Interviewer: The target is acireductone dioxygenase from Protostomia, possibly a single domain of it: MVQAWYMNDDVSEENRQEELHLSPPEFIDLDQLYAKTGVLYWKINADDYEKDELYAKIRSDRGYSYQDNLELSRDRIADYEQKCKIFFTEHIHSDEEIRFVLNGSGYFDVRDHEDKWIRIKVEKNDLIVLPAGIYHRFTLDKKDYIKVIRLFVGEPVWTAINRPADDHPARVRYLQSKA

The starting design is a 76-residue minibinder: NQVLKYLEKIQAKAERLVELLPEVIAAYEAGDEKKYEATAADFRRVGNEKINVIRQLEDYLYVLKHGGGTTDYLNQ

Computed backbone of the complex, before any changes:
Amino acid sequence: MVQAWYMNDDVSEENRQEELHLSPPEFIDLDQLYAKTGVLYWKINADDYEKDELYAKIRSDRGYSYQDNLELSRDRIADYEQKCKIFFTEHIHSDEEIRFVLNGSGYFDVRDHEDKWIRIKVEKNDLIVLPAGIYHRFTLDKKDYIKVIRLFVGEPVWTAINRPADDHPARVRYLQSKA
Amino acid sequence: NQVLKYLEKIQAKAERLVELLPEVIAAYEAGDEKKYEATAADFRRVGNEKINVIRQLEDYLYVLKHGGGTTDYLNQ
Repeated sequence: MVQAWYMNDDVSEENRQEELHLSPPEFIDLDQLYAKTGVLYWKINADDYEKDELYAKIRSDRGYSYQDNLELSRDRIADYEQKCKIFFTEHIHSDEEIRFVLNGSGYFDVRDHEDKWIRIKVEKNDLIVLPAGIYHRFTLDKKDYIKVIRLFVGEPVWTAINRPADDHPARVRYLQSKA
Repeated sequence: NQVLKYLEKIQAKAERLVELLPEVIAAYEAGDEKKYEATAADFRRVGNEKINVIRQLEDYLYVLKHGGGTTDYLNQ
């Protein structure tokens, strides 16, 4: 089951892969996560997703016509450290970010409406959707491995716009939808 | 030219919507609920794809104006 919490903002290269809980920890349930950020979640059996009726319905209802796989591990990726730094740079996309975890785990950090970081732990069977225009970043946890299906509406363009990006049309629309 | 490529994709999606619309209407008028649901879903899917290409064009123009964003080569 996916878990989310407000995180300790004292982040460094040495600790970015830790859970970074506050003291005491401040967990956020899925309804609160959606209300605060617009992030969506479904649990899908990663070992049988091709026959899964819920998975098919999500793709149909939301128009996720594109799919590919991304496997992130030190052994498989040239320039692993550089690419991990790129992922952990706070940014937005003009489209939704849809990731379905087939194996491994990691953290998605998202900003809420008060510009506070929420850390979301994802693992096998988690399908997560980050809304277009949300400020976010990604890091692997200490296991240094994740394999995901990436979904997209139509042919993807994987552009990331680093913060600050407050005048980007997608960011403006995101902020208007939560008002 | 990348702007032209986005415009061509938007045009192709619009043309596909024009092709699909008569099928949706025909299924609705025939009372063929199963075909209506399938063709309406296709129409909505293509419409969503067109909107997303428009968003990608907006993003591309934003990047040109502001001197570049970071391309995510691994796409998380």

Where do they meet?

Designer: The binder's second helix lies across target strands and loops, including Ser94, Asp95 and much of the stretch from Phe152 to His168. A binder strand pairs with target Ala160, and the tail reaches target Phe87 and Phe138. All structures and binding effects here are computed predictions, not experimental measurements.

Interviewer: Each mutant is made from, and compared with, the best design so far, the incumbent. How does binder Gln56 to Trp fare?

Designer: Predicted binding is reduced. In the second helix, Gln56 rests against target Phe152 and Val157 and hydrogen-bonds to the Glu155 backbone. The mutant cannot be placed reliably, perhaps because the bulky ring cannot reproduce that fit.

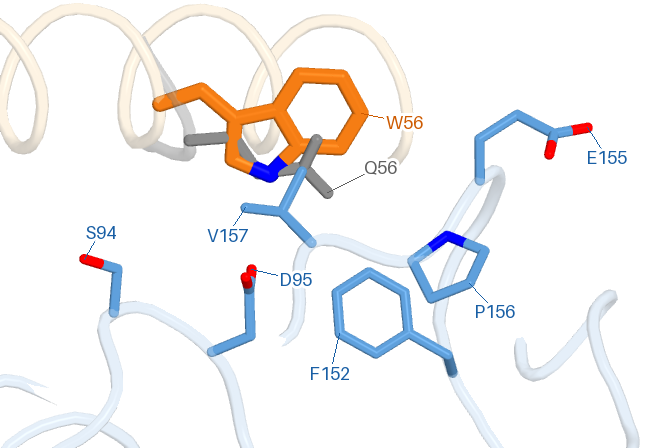
Binder Gln56 to Trp, with the old side chain gray, the new one orange, and target residues including Phe152, Glu155 and Val157 blue. Dashes in these pictures mark polar contacts in a single prediction; the text goes by what most predictions agree on, which may be fewer bonds.

Interviewer: And Tyr6 to Val, in the first helix?

Designer: Predicted binding is essentially unchanged. Tyr6 touches target Val157, a contact that may be dispensable, although the mutant's position is uncertain. Tyrosine stays.

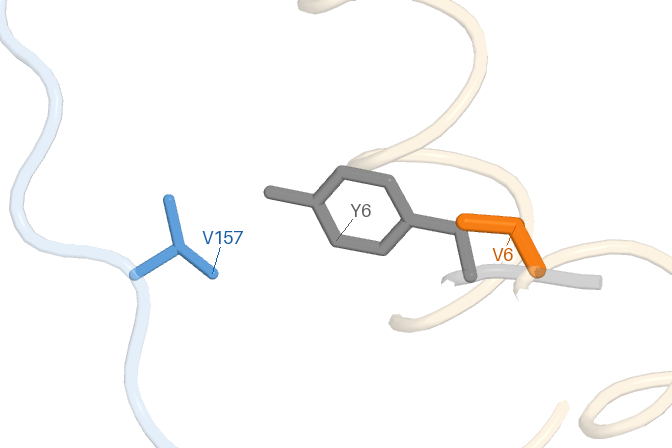
Binder Tyr6 to Val, with target Val157.

Interviewer: What about Gly68 to Asn?

Designer: The calculation favors it, and it becomes the incumbent. This loop glycine has no stable target contact, whereas asparagine pairs backbone to backbone with target Asn162 and also hydrogen-bonds to the backbones of Asn162 and Pro164, plausibly anchoring the loop. Binder Asp59 meanwhile trades packing against target Ile161 for a hydrogen bond to Ser94.

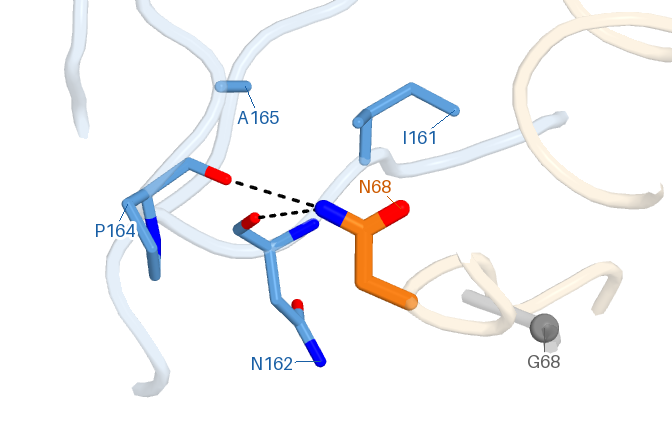
Binder Gly68 to Asn, the old binder overlaid on the new pose, with target Asn162 and Pro164.

Interviewer: Thr70 to Leu, in the binder's strand?

Designer: That mutant is predicted to bind worse. Thr70 pairs with the backbone of target Ala160, and leucine leaves no dependable pose. Threonine's branched shape suits strands, so it may help hold that pairing.

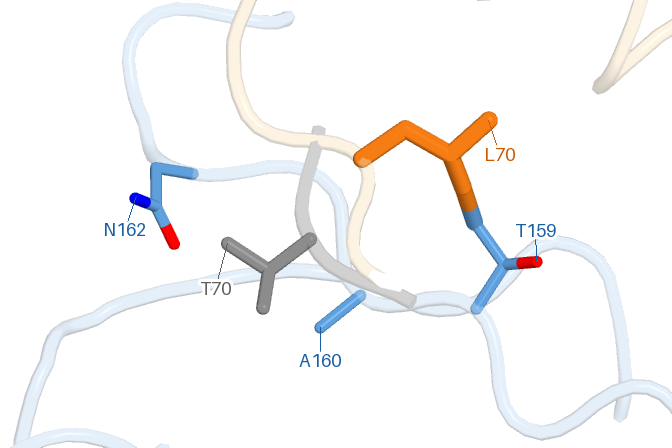
Binder Thr70 to Leu, with target Thr159, Ala160 and Asn162.

Interviewer: How about Ile10 to Met?

Designer: The prediction hardly moves, so isoleucine stays. Neither side chain makes lasting contact with the target from this first-helix position.

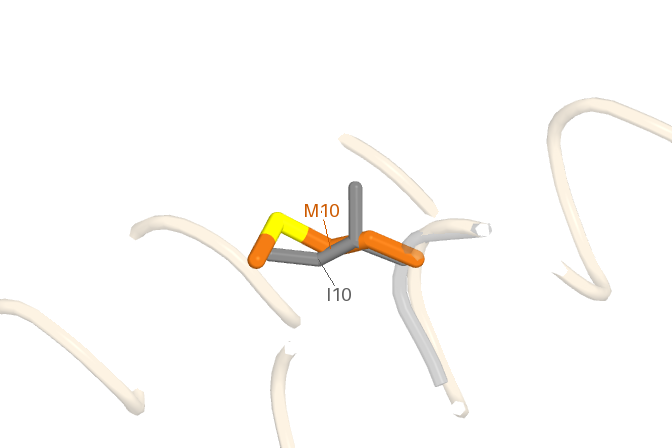
Binder Ile10 to Met, with no target residue close enough to draw.

Interviewer: What happens with Asp59 to Pro?

Designer: Predicted binding is greatly reduced. Asp59 hydrogen-bonds to target Ser94 and His168 and lies against Thr159, while the mutant has no reliable placement. Proline cannot make those bonds and probably distorts the second helix too.

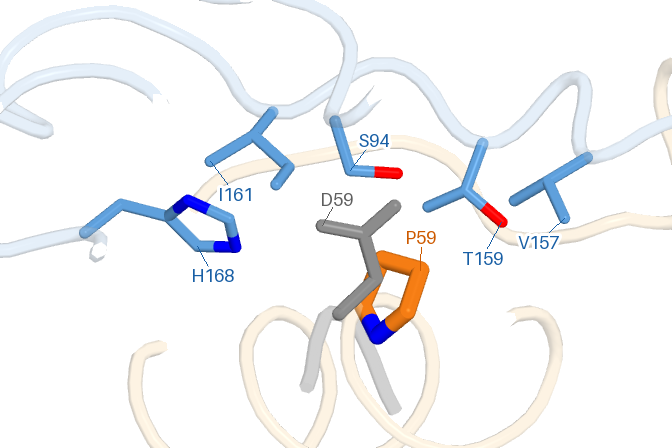
Binder Asp59 to Pro, with target Ser94, Thr159 and His168.

Interviewer: And Val63 to Tyr, a turn further along?

Designer: It is disfavored by the calculation. Valine only grazes target Thr159 and Ile161. There may be too little room for an aromatic ring, though the mutant's pose is too uncertain to tell.

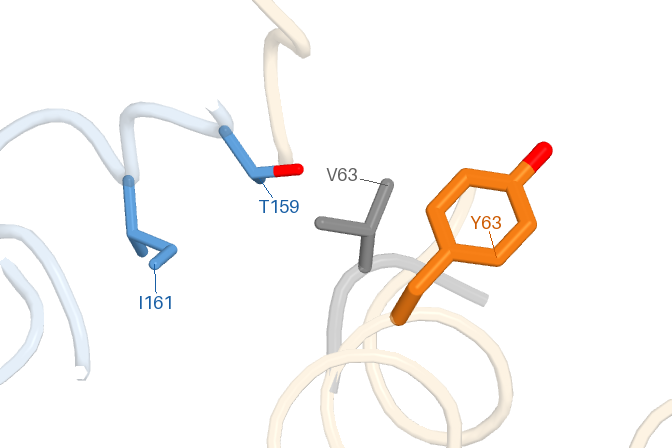
Binder Val63 to Tyr, with target Thr159 and Ile161.

Interviewer: Thr71 to Val, back in the strand?

Designer: Predicted binding is about the same, and threonine stays. Its hydrogen bond to target Thr159 gives way to glancing contacts with Val157, Trp158 and Thr159, while binder Asp59 regains packing against target Ile161. The hydroxyl appears dispensable.

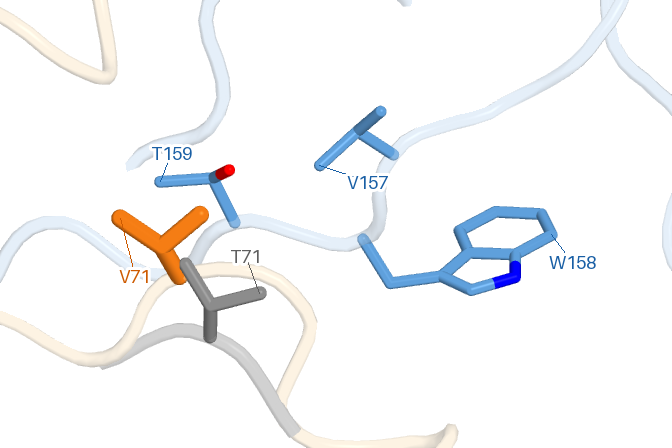
Binder Thr71 to Val, with target Val157, Trp158 and Thr159.

Interviewer: What does Asn75 to Trp do in the tail?

Designer: The calculation has no clear preference, so the incumbent stands. Asparagine brushes target Phe87, His93 and Trp158. Tryptophan settles against target Leu70, Leu72, Ile77, Lys83 and Phe87, and binder Gln76 picks up target His93. The contacts do not explain why this brings no gain.

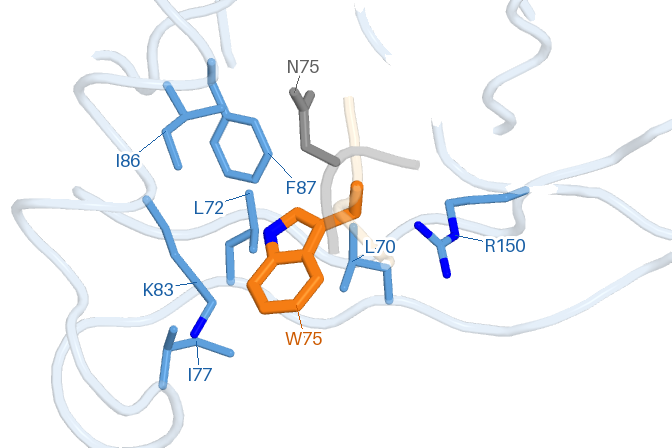
Binder Asn75 to Trp, with target Leu70, Leu72, Ile77, Lys83 and Phe87.

Interviewer: And Asn52 to Thr, in the second helix?

Designer: Predicted binding is greatly improved, and Thr52 joins Asn68 in the incumbent. Asparagine simply leans on target Val153. Threonine hydrogen-bonds to that residue's backbone and packs against target Phe152. Its hydroxyl and methyl groups seem well matched to a polar backbone beside an aromatic ring.

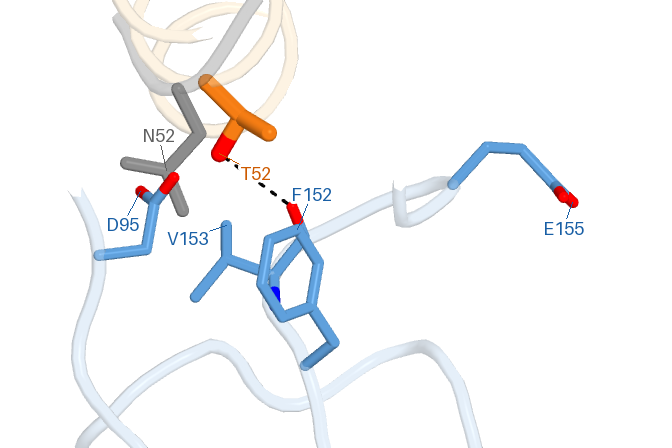
Binder Asn52 to Thr, with target Phe152 and Val153.

Interviewer: How does Asp59 to Tyr compare?

Designer: It is predicted to bind far worse. Aspartate bonds to target Ser94 and His168, whereas tyrosine yields no trustworthy pose. Its ring is probably too large for that space.

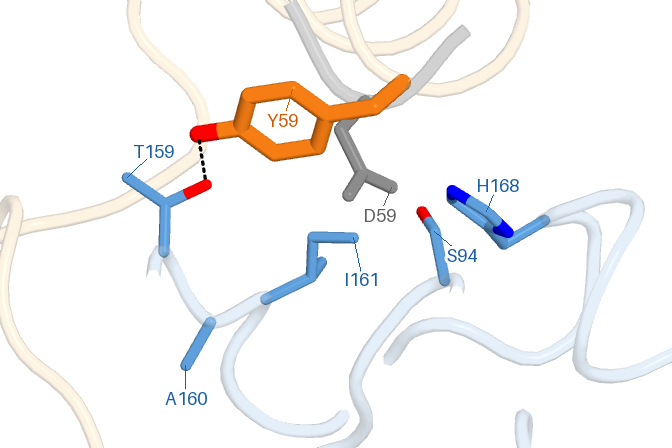
Binder Asp59 to Tyr, with target Ser94, Ile161 and His168.

Interviewer: And Asp59 to Ser?

Designer: Predicted binding is roughly unchanged, so aspartate stays. Serine keeps the bond to target His168 but not Ser94. Binder Arg55 loses its salt bridge to target Asp95 and rests against Arg173, and binder Thr71 loses its bond to target Thr159. A small polar residue apparently suffices at position 59, even uncharged.

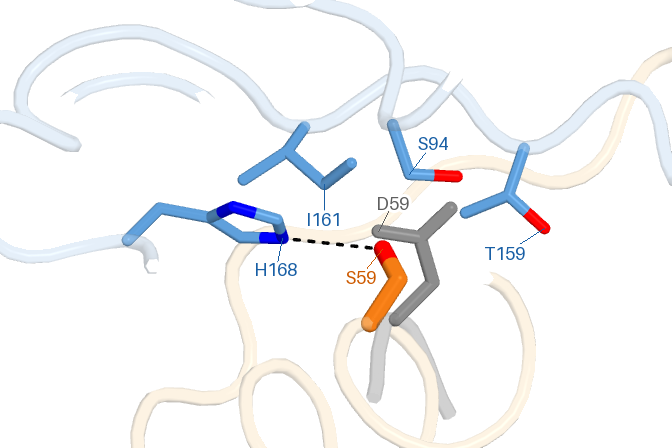
Binder Asp59 to Ser, with target Ser94 and His168.

Interviewer: What about Tyr73 to Glu, in the tail?

Designer: This mutant is predicted to bind better and becomes the incumbent. Tyrosine's packing against target Trp158 is replaced by a hydrogen bond from the Glu73 backbone to target Arg150. Binder Asp72 gains a salt bridge with target Lys83, and binder Leu74 packs against target Ile77 and Lys83. The benefit may come from reseating the tail, rather than from a contact by the new side chain.

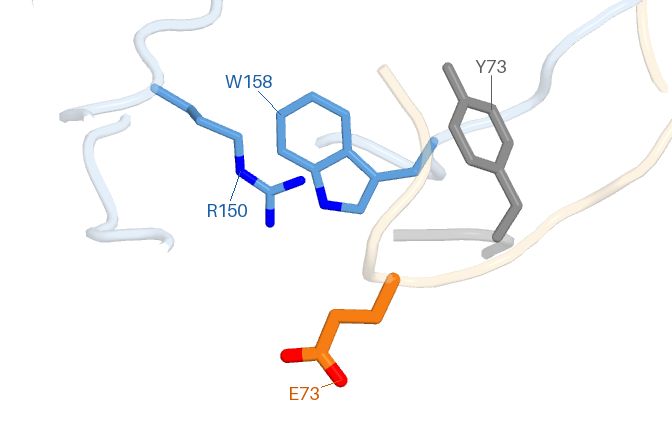
Binder Tyr73 to Glu, the old binder overlaid on the new pose, with target Arg150 and Trp158.

Interviewer: Thr71 to Asn?

Designer: The prediction is level, and threonine is kept. Asparagine preserves the hydrogen bond to target Thr159 and packs there instead of on Val157. Binder Asp72 loses its backbone pairing with target Trp158, with no evident net cost.

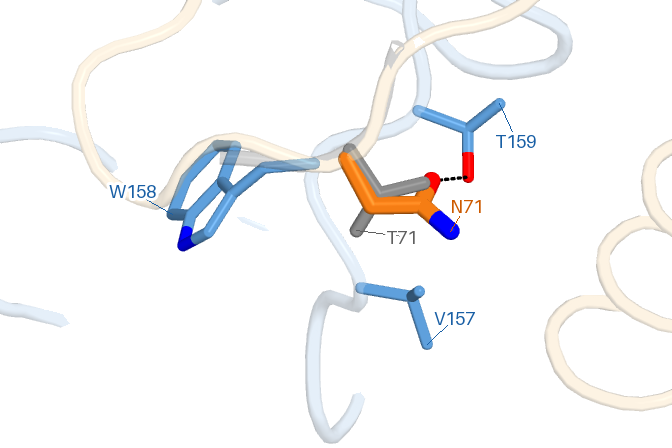
Binder Thr71 to Asn, with target Val157, Trp158 and Thr159.

Interviewer: And Asn48 to Ile, in the second helix?

Designer: The calculation disfavors this substitution. Asparagine only skims target Val153, while isoleucine packs against it, and binder Glu73 gains contact with target Trp158. These added contacts leave the decline unexplained.

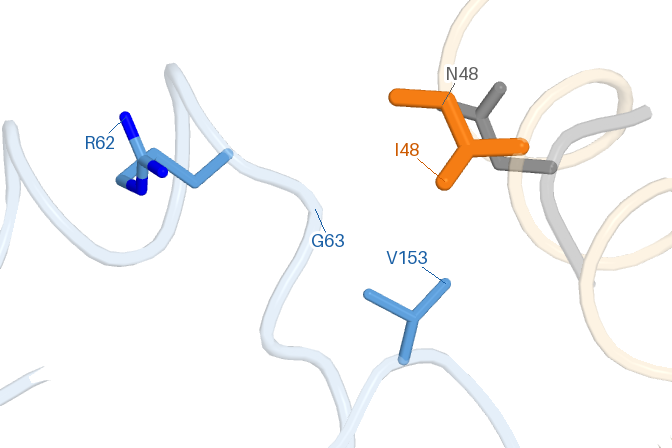
Binder Asn48 to Ile, with target Arg62, Gly63 and Val153.

Interviewer: How does Asp59 to Gln fare?

Designer: Predicted binding is sharply reduced. Glutamine still bonds to target Ser94 and His168, and adds packing there and on Thr159. However, binder Arg55 loses target Ser94 and Asp95 and lies against the like-charged Arg173, and binder Asn68 loses its backbone pairing with target Asn162. The longer side chain may displace its surroundings, outweighing new contacts by binder His66 and Leu74.

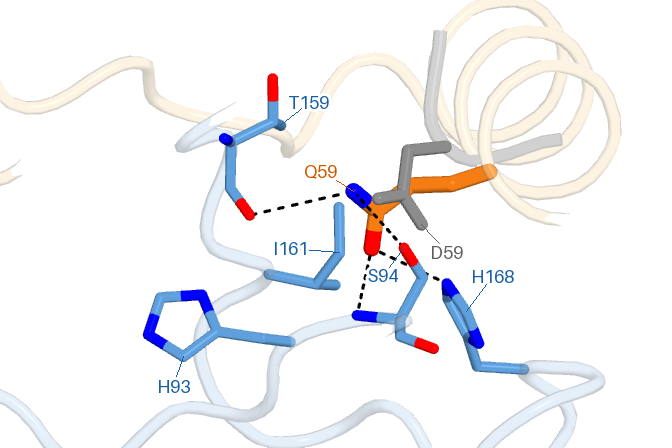
Binder Asp59 to Gln, with target Ser94, Thr159 and His168.

Interviewer: What about Arg55 to Asn, in the same helix?

Designer: Predicted binding is effectively unchanged, so arginine remains. It touches target Ser94 and forms a salt bridge with Asp95, but sits near the positive Arg173. Asparagine hydrogen-bonds to target Asp95 and the Ser94 backbone. Those bonds and the relief of repulsion may offset the lost bridge.

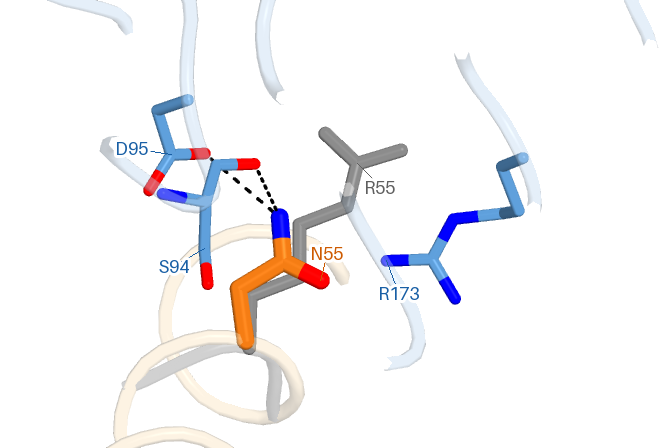
Binder Arg55 to Asn, with target Ser94, Asp95 and Arg173.

Interviewer: Which design ranks highest overall?

Designer: The one carrying Gly68 to Asn, Asn52 to Thr and Tyr73 to Glu. It has a confidently modelled interface and is predicted to bind far better than the start: NQVLKYLEKIQAKAERLVELLPEVIAAYEAGDEKKYEATAADFRRVGNEKITVIRQLEDYLYVLKHGNGTTDELNQ

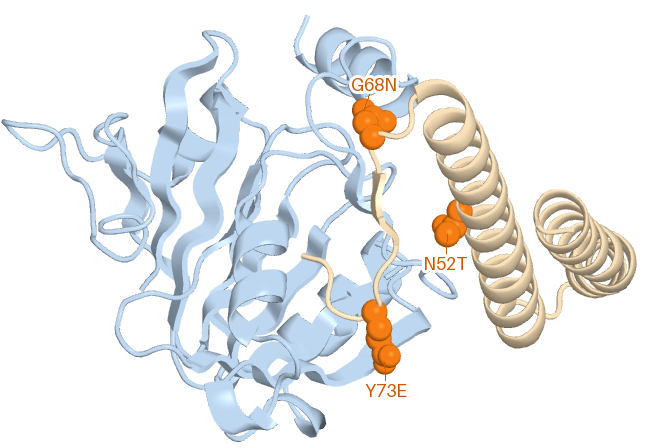
The final complex, target pale blue and binder pale orange, with side chains that differ from the start as orange spheres.

Interviewer: What does this target want from a binder?

Designer: The predictions favor compact polar side chains that reach the target's backbone: Thr52, which also packs against target Phe152, and Asn68 beside target Asn162. They also favor Glu73 over tyrosine, with the neighboring tail residues against target Lys83.

In the helix, they favor keeping Gln56 and a short hydrogen-bonding residue, aspartate or serine, at 59. Binder Glu49, Glu58, Tyr62 and Gln76 also carry the modelled interface, though no mutant tests them. Thr70 holds the strand pairing, while positions 6, 10, 55, 71 and 75 tolerate the substitutions tried.

The calculations most strongly disfavor proline, tyrosine or glutamine at 59, and also disfavor tryptophan at 56, tyrosine at 63, leucine at 70 and isoleucine at 48. Extra packing alone is a poor guide to predicted binding at this site.